Researcher: The target is a Planctomycetota protein containing a transcriptional coactivator p15 (PC4) C-terminal domain: MKPVHVIRLRGITASVFANIAETKNGDVTFHKVSMQRTYKDGSEFKTTSTFGRDDLPIVRLLTDRAWQFILDTEATRGREENSAE

The starting binder is a nanobody: QVQLQESGGGLVQAGGSLRLSCAASGSISSSDLMGWYRQAPGKQRELVAAILGSGSTLYANSVKGRFTISRDNAANTVYLQMNSLKPEDTAVYYCNVIRWVGTTYYEDYWGQGTQVTVSS

Computed backbone of the complex, before any changes:
């Protein structure tokens, strides 16, 4: 599954994924966000889902931007669906 | 591109005060984070104080009540007022600006640093 949006800052990545669930009243789109930090272990780069104290202000920024993207995306989808009627 | 220039560092006796300034070559009013980090010899760079785009401020516990971060958007400048300085505050202080560009990515700008030395 590929993300629909990716935001990076200072080795930390926010990836937004879109899912569609079919319901009795039509399709429902919902989004989930994965947060990862890349770090160097010896000569290799690895990823983790844990964050140090000074990473958290960066995570906060990324979370806000991912949330804003989701809100904008879901608002656009609502307009497109209404216009198709 | 944004260039950052720090000033106001120097040598001061314990208990004294300094005010650091960080002048930006472009507008900082749209920045998501403006802040100060410091690095003492043999230590990792650490966050000292930041102003978020919302206007919220963050402080390291070791400087709360002694340091105050502020900004002047008209002058494109970020300040760090440092009071009641301790020898443990001795470090190079770096200005940092994080800016969101368009709808796609962050730019992460750093100054060259200014030395603060607090003698006992």

Where do they meet?

Modeller: The target offers a strand from H5 to L9, the loop residue R10, and a helical stretch from R53 to R65. Its I7, L9, P57, I58, L61 and L62 provide hydrophobic surface among several arginines. The nanobody, numbered sequentially, uses all three CDR loops and some framework. The structures and effects discussed here are computed predictions, plausible but unverified.

Researcher: Taking that design as the baseline, does Y106->P in CDR3 leave binding intact?

Modeller: No, it severely impairs predicted binding. The tyrosine lies against target I7, L9, L62 and R65 and hydrogen-bonds to the L61 backbone. Proline offers neither that reach nor a hydroxyl, and may distort the loop. The mutant has no reliable placement on the target.

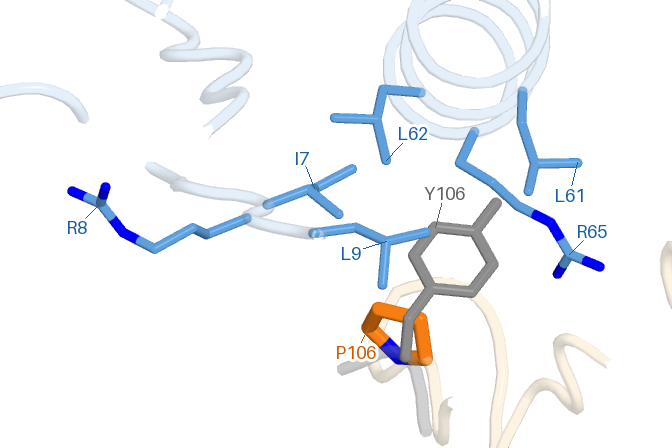
Y106->P, with the old side chain gray, the new one orange and target residues, including I7, L9, L61 and R65, blue. These views use one predicted model apiece and draw its polar contacts as dashes; the description keeps to bonds found in a majority of the models.

Researcher: Would S31->A in CDR1 with W100->F in CDR3 be preferred over the baseline?

Modeller: No, the baseline is predicted to bind far better. Binder S31 has no consistent contact, whereas W100 rests on target I7 and R65. That makes the smaller ring the likelier cause, though this pair alone cannot separate them.

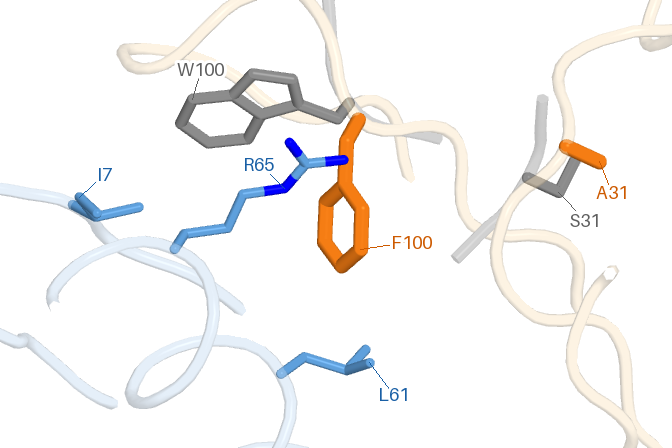
S31->A and W100->F, overlaid on the baseline pose, with target I7, L61 and R65.

Researcher: Would one anticipate weaker binding from L33->W in CDR1 with S56->Y in CDR2?

Modeller: Yes, much weaker binding is anticipated. Binder L33 sits against target L61, and binder S56 grazes target R60. Either new ring could crowd the interface, but the mutant's position is too uncertain to tell.

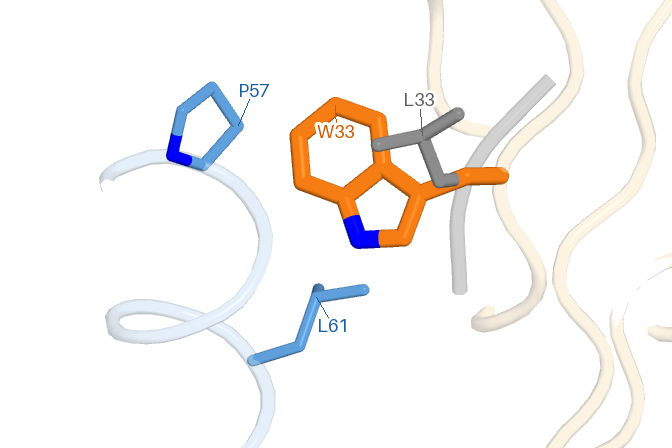
L33->W, overlaid on the baseline pose, with target P57 and L61.

Researcher: Would I98->D in CDR3 make the nanobody bind any differently?

Modeller: Yes, far more weakly in the prediction. The isoleucine touches target L9 and L61, spanning strand and helix. Aspartate would put a charge between two leucines, probably giving up water with little in return.

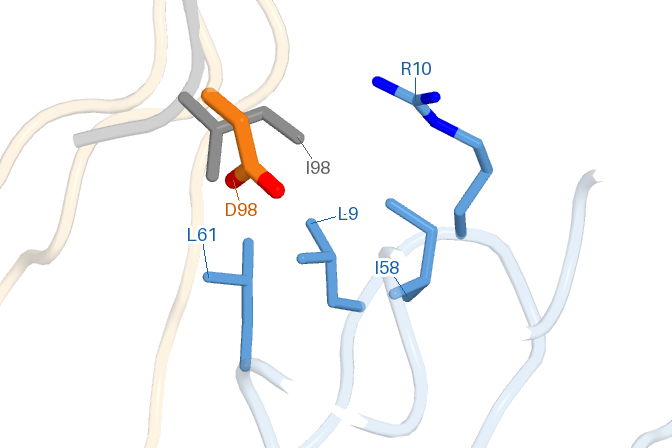
I98->D, overlaid on the baseline pose, with target L9, R10, I58 and L61.

Researcher: Would you keep or drop the CDR3 pair Y106->I and D108->E?

Modeller: Drop it; predicted binding suffers badly. Isoleucine cannot supply the tyrosine's hydrogen bond to target L61. Binder D108 touches target L9 and forms a salt bridge with R10, and glutamate keeps the charge but carries it farther out. Either change could be responsible.

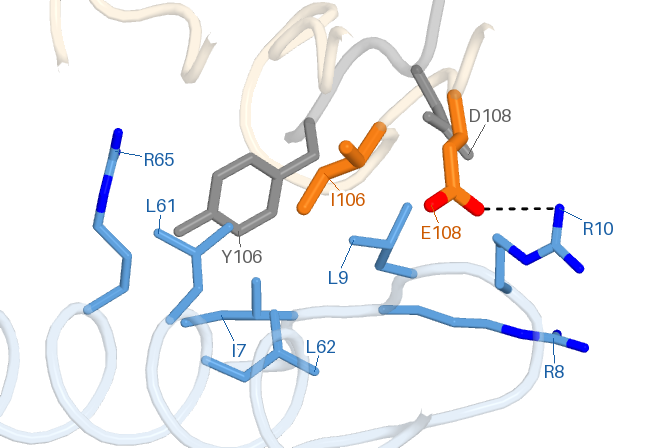
Y106->I and D108->E with target residues including L9, R10, L61 and R65.

Researcher: Does W100->F by itself leave binding intact?

Modeller: No, modelled binding falls sharply, so the substitution does harm even without S31->A. Phenylalanine is still aromatic, but may not cover target I7 and R65 as tryptophan's double ring does.

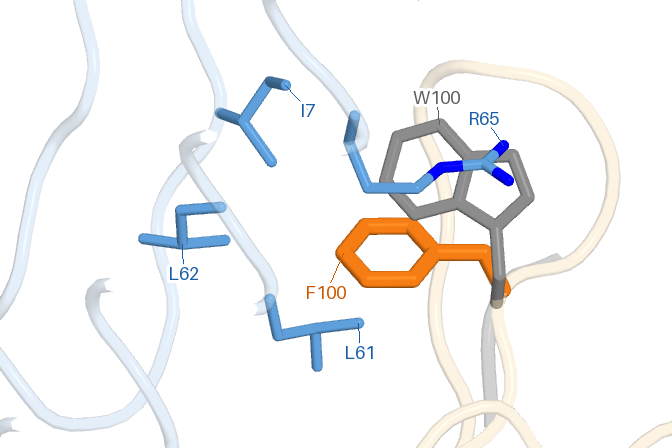
W100->F with target I7, L61, L62 and R65.

Researcher: Would D108->N be preferred over the baseline?

Modeller: No, the baseline is expected to bind much better. Asparagine is about the size of aspartate but neutral, which suggests that the charge pairing with target R10 matters, beyond filling the space beside L9.

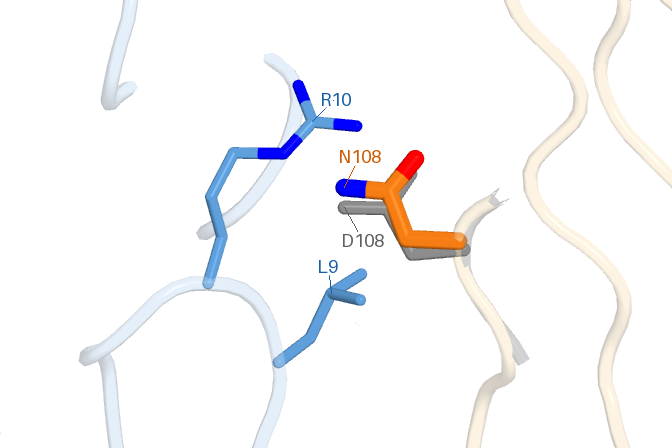
D108->N, overlaid on the baseline pose, with target L9 and R10.

Researcher: Should we anticipate that L52->A in CDR2 binds less well?

Modeller: Yes, a large loss is predicted. The leucine leans on target R60, and an arginine's long stem offers a packing surface despite its charged tip. Alanine is probably too short to reach it.

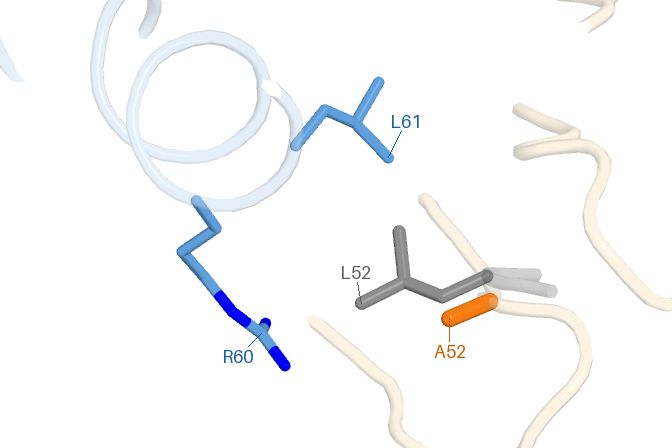
L52->A with target R60 and L61.

Researcher: Would R99->Y with W100->L, both in CDR3, change binding?

Modeller: Yes, it is predicted to weaken. Neither side chain at binder position 99 makes a steady contact. L100 keeps target R65 but loses I7. Binder Y106 also loses its hydrogen bond to target L61 and its packing against R65, while the backbone of binder T103 gains a hydrogen bond to target H5. The contacts don't explain why this pair loses less than W100->F alone.

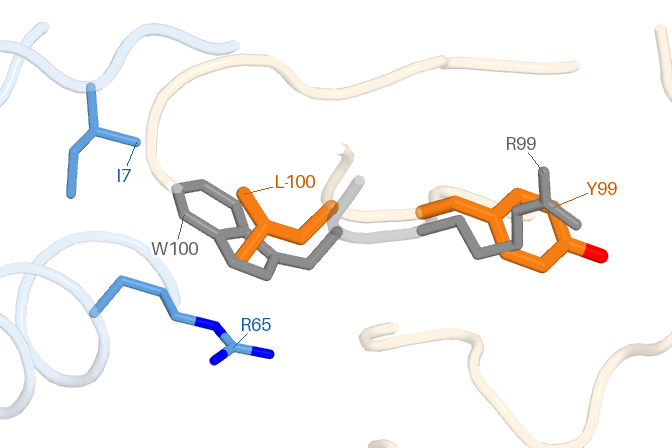
R99->Y and W100->L with target I7 and R65.

Researcher: Would you keep L52->P with I98->G?

Modeller: Drop it; computed binding is far worse. Glycine removes the side chain spanning target L9 and L61, while proline replaces the leucine beside target R60 and constrains CDR2. Their shares of the loss are unknown.

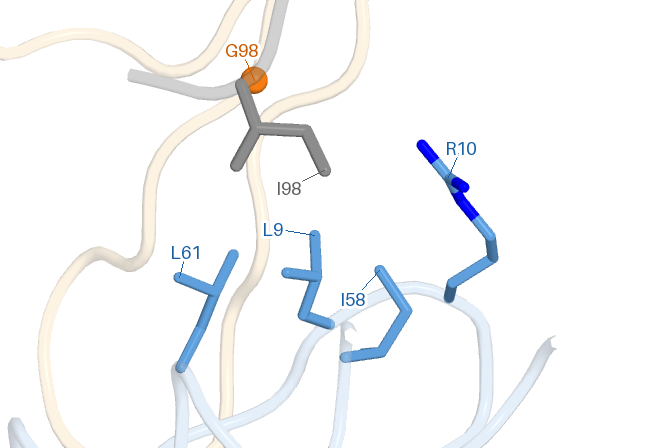
I98->G, overlaid on the baseline pose, with target L9, R10, I58 and L61.

Researcher: Does L52->M with D108->G leave binding intact?

Modeller: No, predicted binding is greatly impaired. Methionine might still reach target R60, but glycine cannot form the salt bridge to target R10. That fits the D108->N result, and leaves methionine's own effect open.

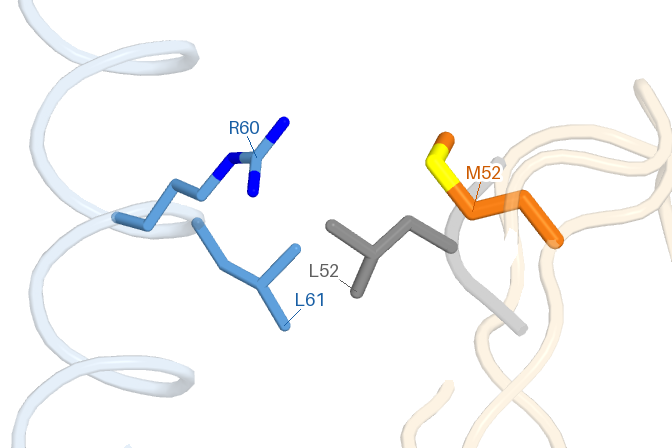
L52->M, overlaid on the baseline pose, with target R60 and L61.

Researcher: Would the CDR3 pair T103->A and T104->I be preferred over the baseline?

Modeller: No, the prediction strongly favors the baseline. Binder T103 only brushes target H5, and binder T104 has no lasting contact, so the contacts don't account for this. The threonines may help shape the loop.

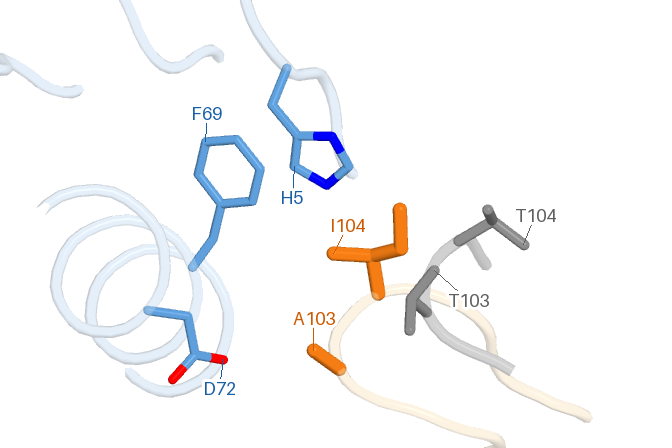
T103->A and T104->I with target H5, F69 and D72.

Researcher: Would one expect W100->Y with Y106->W to bind less well?

Modeller: Yes, far weaker binding is expected, and no dependable bound arrangement emerges. Both original rings touch target I7 and R65, and binder Y106 also bonds to the target's L61 backbone. Swapping them preserves composition, so the shape and bonding of each ring in its own place seem to matter.

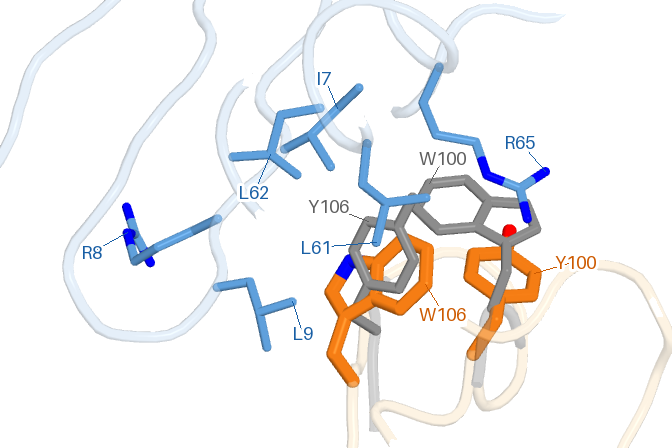
W100->Y and Y106->W with target residues including I7, L61, L62 and R65.

Researcher: Would L58->Y in CDR2 bind any differently from the baseline?

Modeller: Yes, more weakly, as modelled. The leucine rests on target P57, whereas the tyrosine only skims target R53 and D54. It appears to trade a useful nonpolar contact for marginal ones with charged residues.

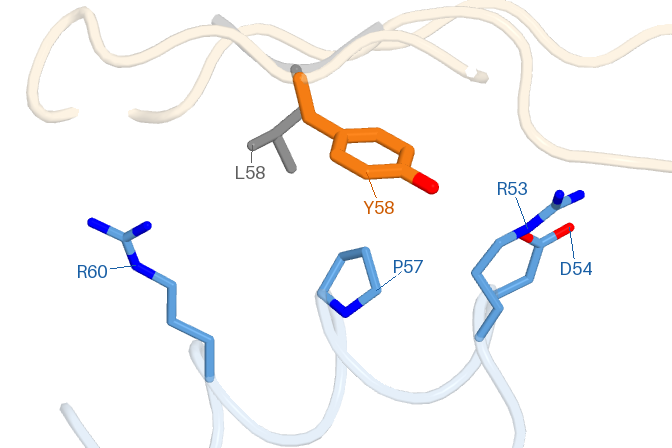
L58->Y with target R53, D54, P57 and R60.

Researcher: Would you keep or drop W100->T?

Modeller: Drop it; predicted binding suffers heavily. The mutant cannot be placed with confidence, but a small, polar threonine is unlikely to replace the broad surface that tryptophan presents to target I7 and R65.

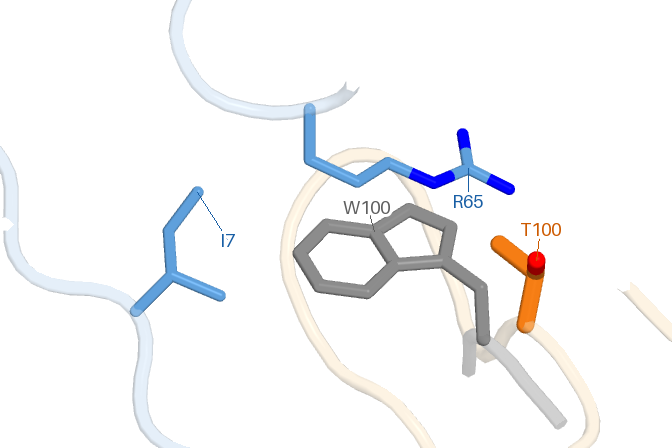
W100->T, overlaid on the baseline pose, with target I7 and R65.

Researcher: Does L52->K with I98->R leave binding intact?

Modeller: No, it is predicted to be much poorer. Hydrophobic side chains facing target R60, L9 and L61 become positively charged at an arginine-rich site. Repulsion or charge burial is plausible, though neither substitution is isolated.

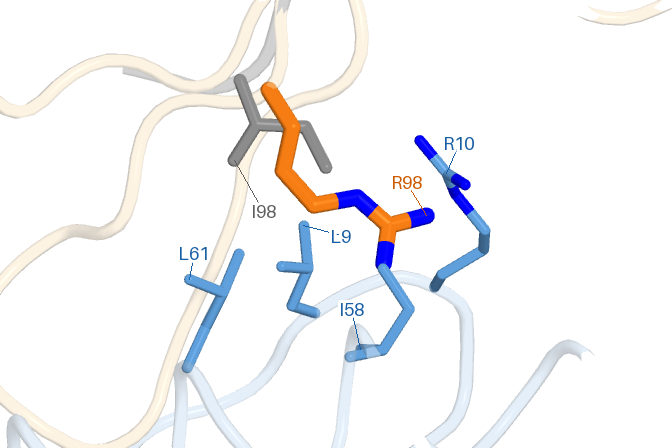
I98->R, overlaid on the baseline pose, with target L9, R10, I58 and L61.

Researcher: Would L52->Y be preferred over the baseline?

Modeller: Yes, it is predicted to bind better. Where leucine lies against only target R60, tyrosine keeps that contact, adds P57 and L61, and hydrogen-bonds to the P57 backbone. A broader side chain with a polar tip seems to suit this helix surface. This mutant becomes the baseline.

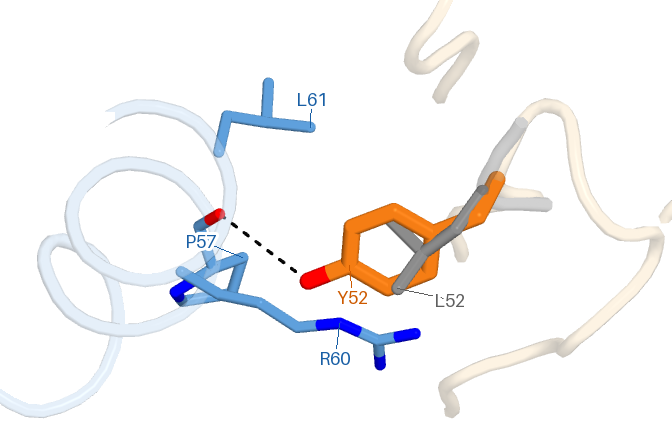
L52->Y with target P57, R60 and L61.

Researcher: On that baseline, would one anticipate weaker binding from L33->M in CDR1 with N96->S in CDR3?

Modeller: No, better binding is anticipated, and both are carried forward. Methionine retains the contact with target L61, and serine the hydrogen bond to target R10. Binder L47 gains packing against target P57, as do binder I98 and D108 against target R10. Binder Y106 gives up packing against target L61 and a hydrogen bond to R65. A flexible methionine and a smaller serine may let the interface resettle, but neither can take sole credit.

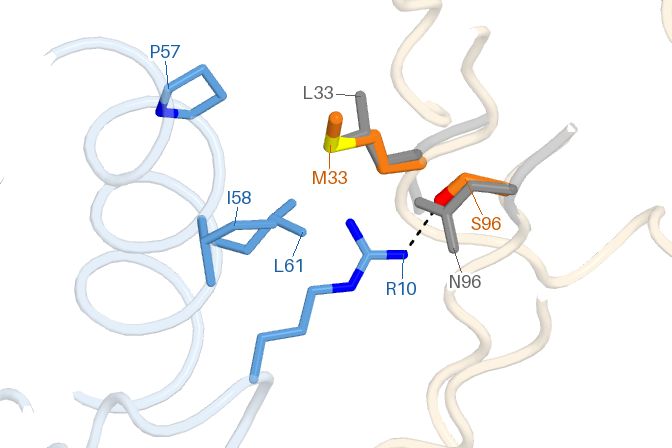
L33->M and N96->S with target R10, P57, I58 and L61.

Researcher: Which design is best overall?

Modeller: The one carrying L33->M, L52->Y and N96->S: QVQLQESGGGLVQAGGSLRLSCAASGSISSSDMMGWYRQAPGKQRELVAAIYGSGSTLYANSVKGRFTISRDNAANTVYLQMNSLKPEDTAVYYCSVIRWVGTTYYEDYWGQGTQVTVSS

It is predicted to bind far better than the starting design, with moderate confidence in the modelled interface.

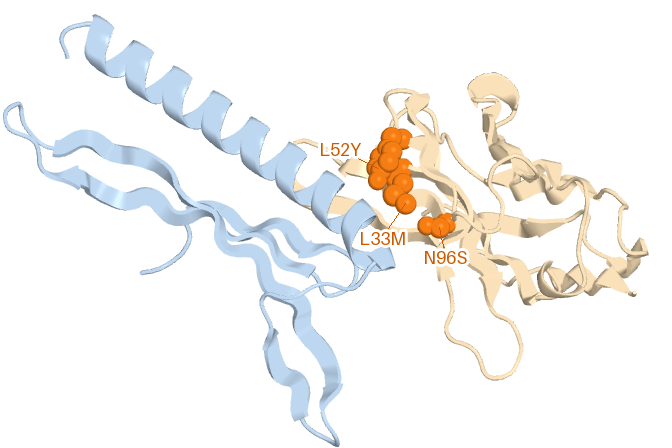
The final complex, with the target pale blue, the binder pale orange, and the side chains from L33->M, L52->Y and N96->S as orange spheres.

Researcher: What does this target want from a binder?

Modeller: The predictions favor hydrophobic cover across the target's strand and helix. In CDR3, that means tryptophan at 100 over target I7 and R65, isoleucine at 98 between target L9 and L61, and tyrosine at 106 for broad packing and a hydrogen bond to the target's L61 backbone. Along the helix, they favor binder Y52, which also combines packing with a bond to the target backbone, and leucine at 58 against target P57. Binder M33 and S96 are supported as a pair.

They also favor polar partners for the target's arginines, most clearly binder D108 for target R10, which is further held by binder Y37, S96 and W110. Binder D32 and E46 pair with target R65 and R53 respectively, and binder L47 meets target D54 and P57, though no mutant probes those three positions.

They argue against putting a charge at binder position 98, neutralizing 108, shrinking 52 or 100, placing proline at 106, or replacing the threonines at 103 and 104 together. Extra bulk needs somewhere to fit: the same leucine-to-tyrosine change improves predicted binding at 52 and weakens it at 58.